# Recognizing an aromatic, positively charged surface on a PadR protein

A surface that mixes exposed aromatic rings with lysine and arginine poses two problems at once. A binder must cover the rings while leaving the nearby charges either paired or in contact with water. Here that surface belonged to a transcription regulator PadR N-terminal domain-containing protein, and its partner was a helical minibinder of 69 residues. All structures and binding effects below were computed, not measured.

Target sequence: MNNNYQKETQTKLTKGLLDMIVLEYLDEESMHGYQIISKIRKGFGVCLGPSTIYPLLGLLEKKGYVASAWNMSTVKPRKMYKLTNEGKNVLNFTENSLKLIVKNMKTDDNIRIQAAPLVYSKSTLQRENPILTVR

Starting binder: SKREVVKEFVKILAEEYKDEVENGGLTEEQMEEAMSVHFVAIIAILRMAGLDSKEDIEEMLDDFLELLQ

Predicted complex (target, then binder):
């Protein structure tokens, strides 16, 4: 199994959840577009450009989930974005929906970790990893 | 009109920026810096044209951002 499969899957999942990820970052603090690009790269290893992020932020603002303001008080003009109250509600709903989806994907037959070599170990942690083994 | 001429410059700047980002091999920091340079240029053009109210500046900067895809 090679790393290209894992990276492709991570990229696909990150892009599919991009709205939620952006709203979650803006729940933490107000940001401009390049701060969001940087956090996504650092957190998920996904390199996005302004041609993806700025249209997304504009759409979220049209939906009322974020609000923006131009900051002209410094040498570098920047459009700052923040989460609105409606955006917080959508974020909470989306997070709860995602948790339910993950819960429903777990089954009694979810045992592929058991077949992995002993060398791979999240040994760490448990008799059930994040992943769990159930019966 | 002056406003229409400025809008056309904003379109040109947005196309140049998109090409630079797509083809220029820029780091994230370089892409942020290039965008800031374009914002400053738009503000300077508006001031030279006498169209530099807060609303006019914000409109033209927003137009630049909307032209990114």
């Amino acid at each position: 199994m090679n790393n290209n499969y894992q990276k492709e899957t991570q990229t696909k999942l990150t892009k599919g959840l991009l709205d939620m990820i952006v709203l979650e970052y803006l729940d933490e603090e107000s940001m401009h577009g390049y701060q969001i690009i940087s956090k996504i790269r650092k957190g998920f290893g996904v390199c996005l450009g302004p041609s993806t992020i700025y249209p997304l932020l504009g759409l979220l603002e049209k939906k009322g989930y974020v609000a923006s303001a131009w900051n002209m008080s410094t040498v570098k003009p920047r459009k700052m974005y923040k989460l609105t109250n409606e955006g917080k509600n959508v974020l909470n709903f989306t997070e709860n929906s995602l948790k339910l989806i993950v819960k429903n994907m777990k089954t009694d037959d979810n045992i592929r970790i058991q077949a992995a070599p002993l060398v791979y170990s999240k040994s760490t942690l448990q008799r059930e990893n994040p992943i769990l083994t159930v019966r | 009109s002056k406003r229409e001429v400025v809008k056309e410059f904003v379109k040109i700047l947005a196309e140049e920026y998109k090409d630079e980002v797509e083809n220029g091999g820029l780091t994230e920091e370089q892409m942020e810096e290039a965008m800031s340079v374009h914002f400053v240029a738009i503000i300077a053009i508006l001031r030279m044209a006498g169209l530099d109210s807060k609303e006019d500046i914000e409109e033209m900067l927003d137009d630049f951002l909307e032209l990114l895809q």

In the starting model, binder helix 1 met target Y34 and P50, helix 2 stretched from target R41 to P77, and helix 3 lay against target Y54 and W70. Each mutant was made from the baseline, the best design up to that point.

## 1. Y17N and E32P

Binder Y17 hydrogen-bonded to target Y34 and touched P50, while binder E32 lay against target Y34 and formed a salt bridge with R78. Applied to this binder, Y17N and E32P were predicted to be highly detrimental to binding.

The binder adopted a different pose, with neither new residue in steady contact. Proline removed a charge and may have distorted helix 2, although the lost ring could also have mattered.

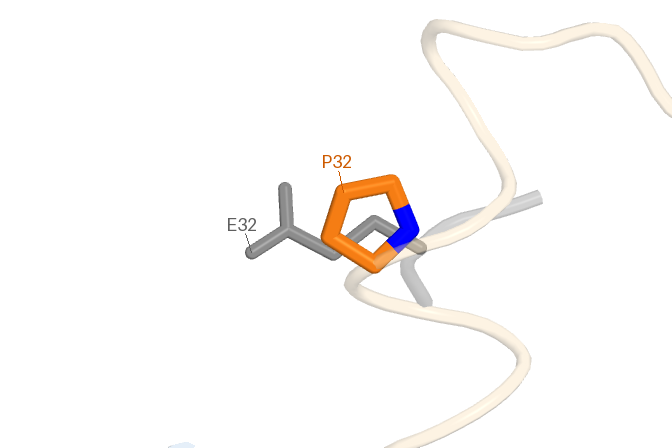
E32P, with the old binder laid onto the new pose, the old side chain gray and the new one orange; target residues, blue in other close-ups, are too distant to be drawn. Throughout, dashed lines are the polar contacts of just the one model drawn; the discussion ignores those that don't recur across predictions.

## 2. E28I, M31I and E32H

On helix 2, E28 touched target I37 and paired with R41; binder M31 and E32 both met target Y34, with E32 also pairing with R78. The three replacements were evaluated together, and the prediction was strongly unfavorable.

No reliable binding arrangement emerged. Removing the acidic partners of two target arginines was a plausible cause.

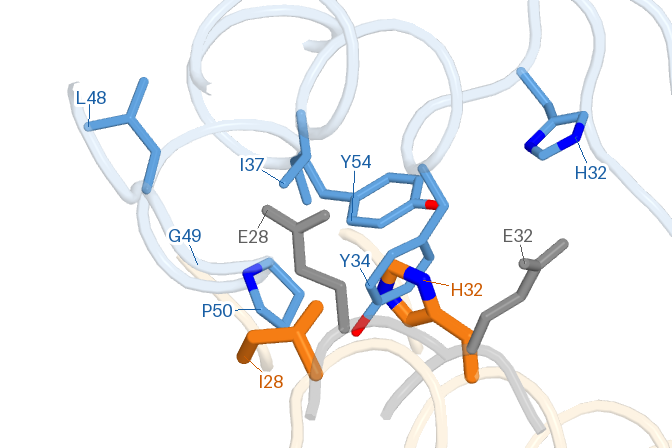
E28I and E32H, laid onto the earlier design's pose near target H32, Y34 and I37.

## 3. E28D, E33R and S36F

Binder E28 paired with target R41, while binder E33 and S36 met target K76, the former through a salt bridge. Predicted binding for this mutant was far weaker than for the baseline.

The binder could not be placed with confidence. Arginine may have repelled target K76, and phenylalanine may have crowded it, but neither effect was isolated from the shortening at position 28.

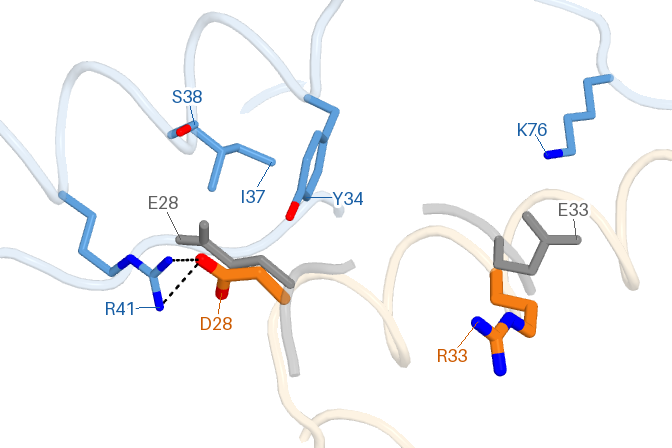
E28D and E33R, with target Y34, I37, R41 and K76.

## 4. L65A and L68Y

On helix 3, L65 rested among target Y54, W70 and K79, and binder L68 also touched Y54. Against the baseline, L65A and L68Y were predicted to leave a much poorer binder.

The pose became uncertain. Alanine probably could not span the surface that leucine had covered, and the tyrosine's own effect remained unknown.

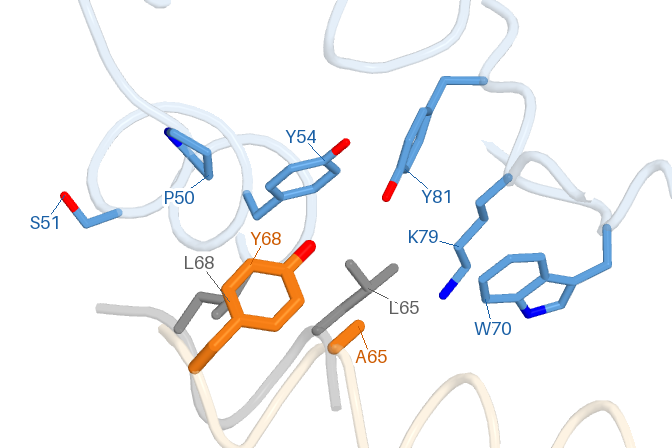
L68Y and L65A, with target P50, Y54, W70 and K79.

## 5. E32L, E33Q and D62W

Binder E32, E33 and D62 formed salt bridges with target R78, K76 and K79, respectively, and D62 also hydrogen-bonded to target W70. Replacing all three was predicted to be severely detrimental to binding.

The model offered no dependable complex. Three positive target groups had lost their counter-charges, which likely outweighed any added nonpolar surface.

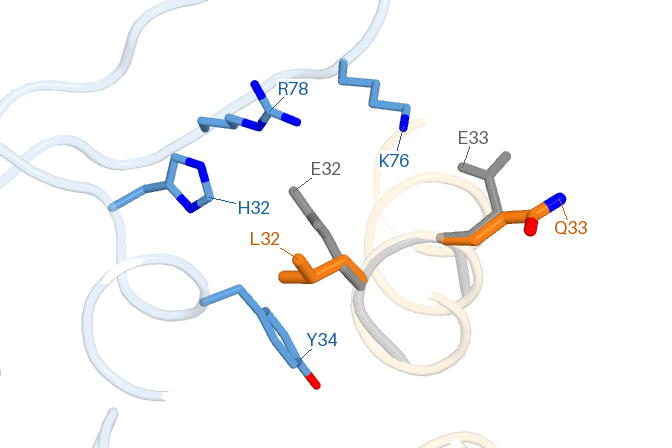
E32L and E33Q, laid onto the earlier design's pose beside target Y34, K76 and R78.

## 6. L61I, D62E and L65M

All three original helix 3 residues touched target W70; L61 also reached target M72, and the other two met target K79. When these replacements were evaluated, the computed verdict was strongly unfavorable.

The binding geometry was unresolved. Because charge and nonpolar character were preserved, the result suggested that side-chain shape and reach mattered around target W70.

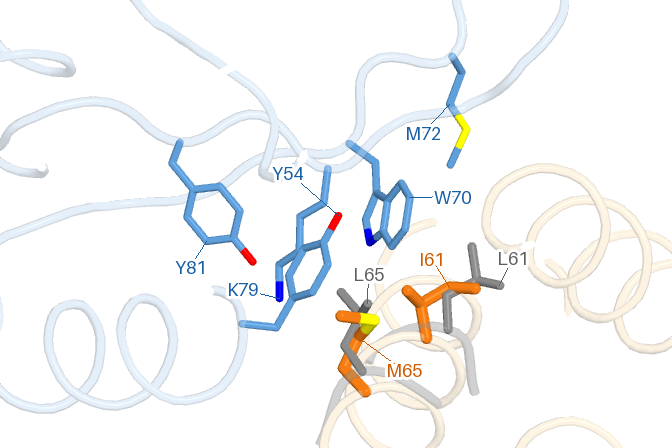
L65M and L61I, with target Y54, W70, M72 and K79.

## 7. Y17W, F39H and L68P

Binder Y17 contacted target Y34 and P50, binder F39 covered target W70 and P77, and binder L68 met target Y54. The mutant's modelled binding strength seemed about level with the baseline, which was retained.

The pose changed, however: H39 touched target V46, while W17 and P68 had no persistent partners. These contacts did not explain the tie, which said little about tolerance in the original pose.

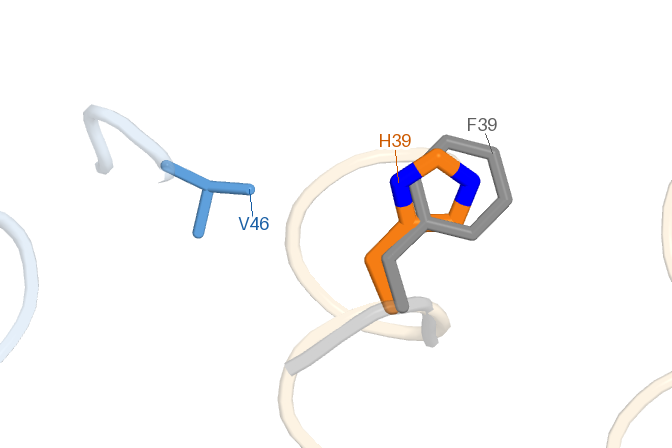
F39H beside target V46, with the old binder laid onto the new pose.

## 8. Y17F, E33D and E58D

Binder Y17 hydrogen-bonded to target Y34, binder E33 paired with target K76, and E58 on helix 3 touched target W70. Against the baseline, these replacements were predicted to yield a poorer binder.

F17 kept the contact with target P50 but lost the hydrogen bond. Both shortened acids kept their partners, and binder V40 gained a contact with target P77. The missing hydroxyl or the acids' reduced reach might have contributed, but no single cause could be assigned.

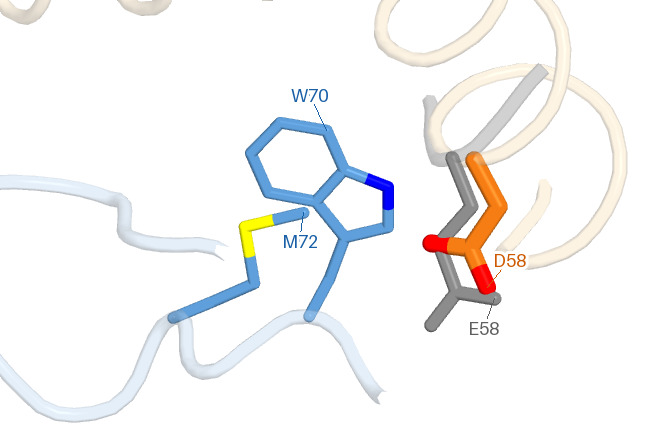
E58D, with target W70 and M72.

## 9. E28Q, E33A and L65W

Binder E28 and E33 balanced target R41 and K76, while binder L65 sat among target Y54, W70 and K79. Applied together, the replacements were predicted to harm binding greatly.

No trustworthy pose resulted. Neither glutamine nor alanine could form a salt bridge, and tryptophan may have been too large for the leucine's place.

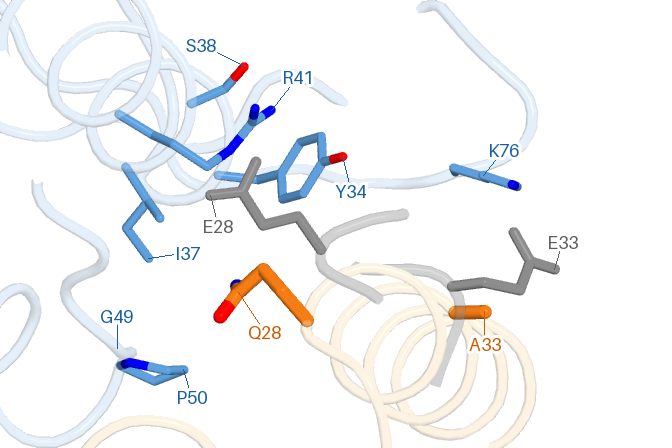
E28Q and E33A, with target I37, R41 and K76.

## 10. Y17A, E28Y and L61V

Binder Y17 met target Y34 and P50, binder E28 met target I37 and R41, and binder L61 met target W70 and M72. Evaluated for binding, this mutant received a very unfavorable prediction.

Its placement was uncertain. Trimming two side chains and removing a charge plausibly loosened the hold of all three helices.

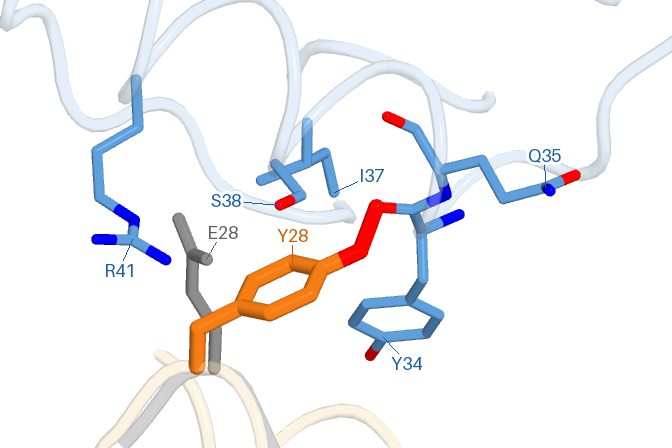
E28Y, with target Y34, I37, S38 and R41.

## 11. E28D and M35L

On helix 2, E28 touched target I37 and paired with R41, while binder M35 spanned target Y34 and Y54. Computed binding strength for the mutant was lower than for the baseline.

D28 preserved the salt bridge but touched target Y34 instead of I37. L35 reached only target Y54, and binder L65 lost contact with target K79. Keeping the charge pair was apparently insufficient when the surrounding fit changed.

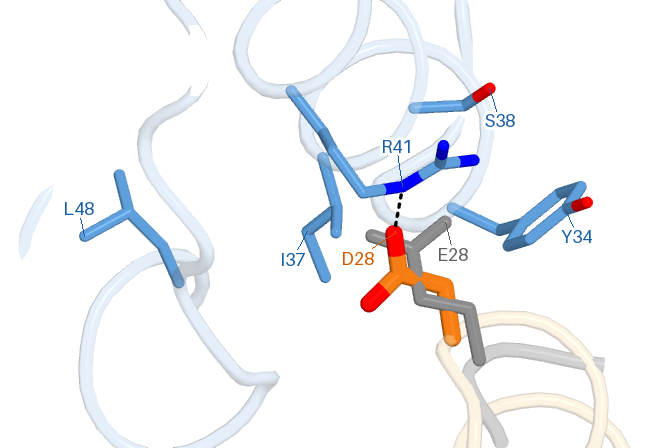
E28D, with target Y34, I37 and R41.

## 12. F39I and L61M

Binder F39 lay against target W70 and P77, and binder L61 against target W70 and M72. These replacements were predicted to leave binding essentially unchanged, and the starting design remained the baseline.

M61 kept both partners, whereas I39 kept only target P77, and binder D62 no longer nestled against target W70. This patch seemed to tolerate some exchange of nonpolar side chains, although opposing effects could have cancelled.

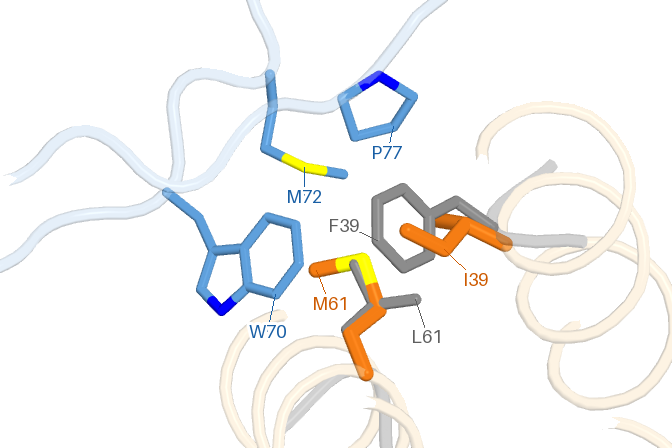
L61M and F39I, with target W70, M72 and P77.

## 13. E32D and L68F

Binder E32 touched target Y34 and paired with R78; L68, at the end of helix 3, touched only target Y54. Applied to this binder, E32D and L68F were predicted to benefit binding, and both entered the baseline.

D32 retained both partners. F68 spread across target P50, S51, Y54 and P55, while binder Y17 lost contact with P50. The ring's broader coverage was a likely source of the gain, though the shorter acid may have shared in it.

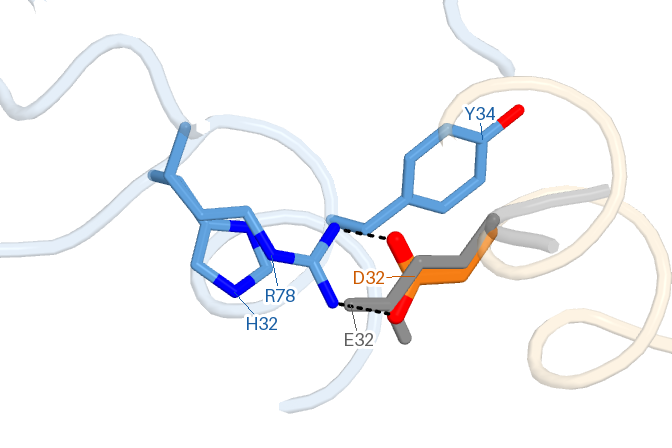
E32D, with target H32, Y34 and R78.

## 14. M31Q, M35Q and V40R

In the new baseline, binder M31 had no lasting target contact, M35 touched only target Y54, and V40 merely grazed target V75 and P77. These helix 2 replacements were evaluated together, and the prediction was favorable. All three were carried forward.

Q31 lay against target Y34 and hydrogen-bonded to it. Q35 touched both target tyrosines and hydrogen-bonded to Y54. R40 rested on target P77 and donated a hydrogen bond to the backbone of V75. Long polar side chains probably suited these positions because they could cover surface while satisfying polar groups.

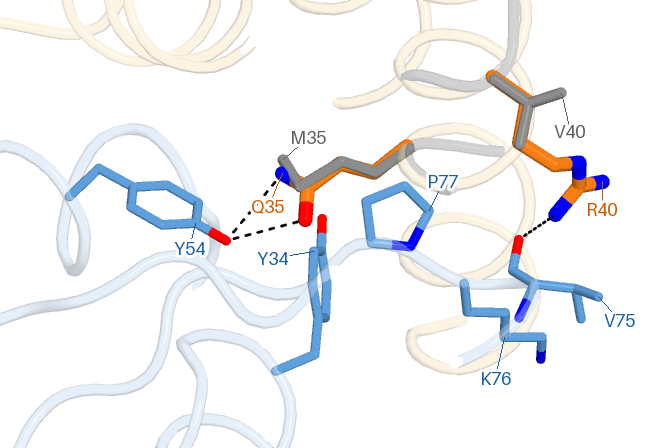
M35Q and V40R, with target Y34, Y54, V75 and P77.

## 15. F9A, Y17F and E33D

On helix 1, F9 made no consistent target contact and Y17 hydrogen-bonded to target Y34; binder E33 paired with target K76. Predicted binding for the mutant was stronger than for the baseline, and all three replacements were kept.

F17 traded the hydrogen bond for nonpolar contact with target Y34 and P50. D33 kept its salt bridge, and A9 still had no steady partner. Y17F and E33D had also appeared in the unfavorable mutant 8, so the difference could have come from F9A, the absence of E58D, or the remodelled surroundings.

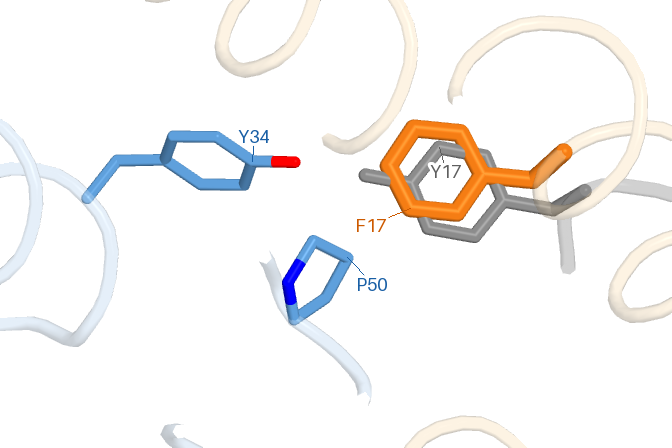
Y17F, with target Y34 and P50.

## 16. E28Q, D32M and F39M

Binder E28 and D32 paired with target R41 and R78, while binder F39 covered target W70 and P77. Against the baseline, these replacements were predicted to produce a far poorer binder, and none was kept.

No convincing pose remained. As in mutant 2, the loss of both arginine partners offered a likely explanation.

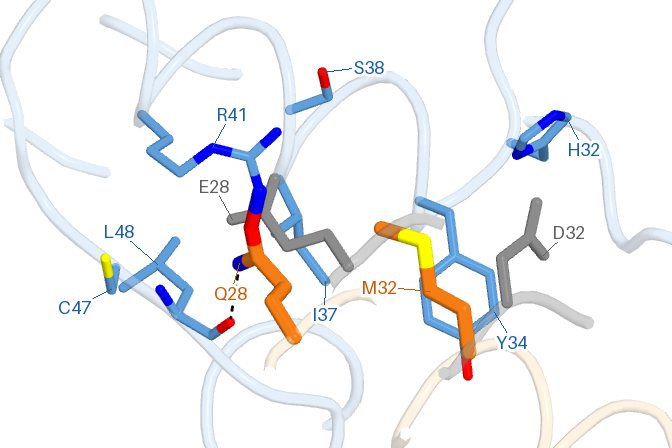
E28Q and D32M, with target H32, Y34, I37 and R41.

## The resulting design

The best design was mutant 15, which carried F9A, Y17F, M31Q, E32D, E33D, M35Q, V40R and L68F. It was predicted to bind far better than the start, and its interface was modelled with confidence.

Final binder: SKREVVKEAVKILAEEFKDEVENGGLTEEQQDDAQSVHFRAIIAILRMAGLDSKEDIEEMLDDFLELFQ

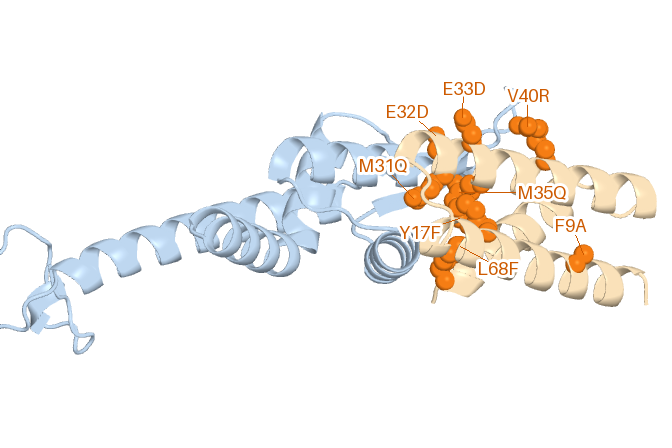
The whole final complex, with the target pale blue, the binder pale orange and side chains that differ from the start as orange spheres.

## What this target wants from a binder

The predictions favored acids at binder positions 28, 32, 33 and 62, facing target R41, R78, K76 and K79, respectively. The best design used glutamate at 28 and aspartate at the others.

They also favored nonpolar cover for the target's rings: binder F17 and V21 at target P50, binder F39, L61 and L65 around target W70, and binder F68 across target P50, S51 and Y54. Hydrogen-bonding side chains completed the fit, with glutamines at binder positions 31 and 35 addressing the target tyrosines and arginine at 40 reaching the backbone of target V75. Since replacements always came in groups, these preferences applied to combinations.

The predictions argued against neutralizing or reversing those four acids, as every mutant that did so fared far worse. So did every mutant that replaced binder L65, whether with a smaller, larger or more flexible side chain, which made leucine the best-supported choice there.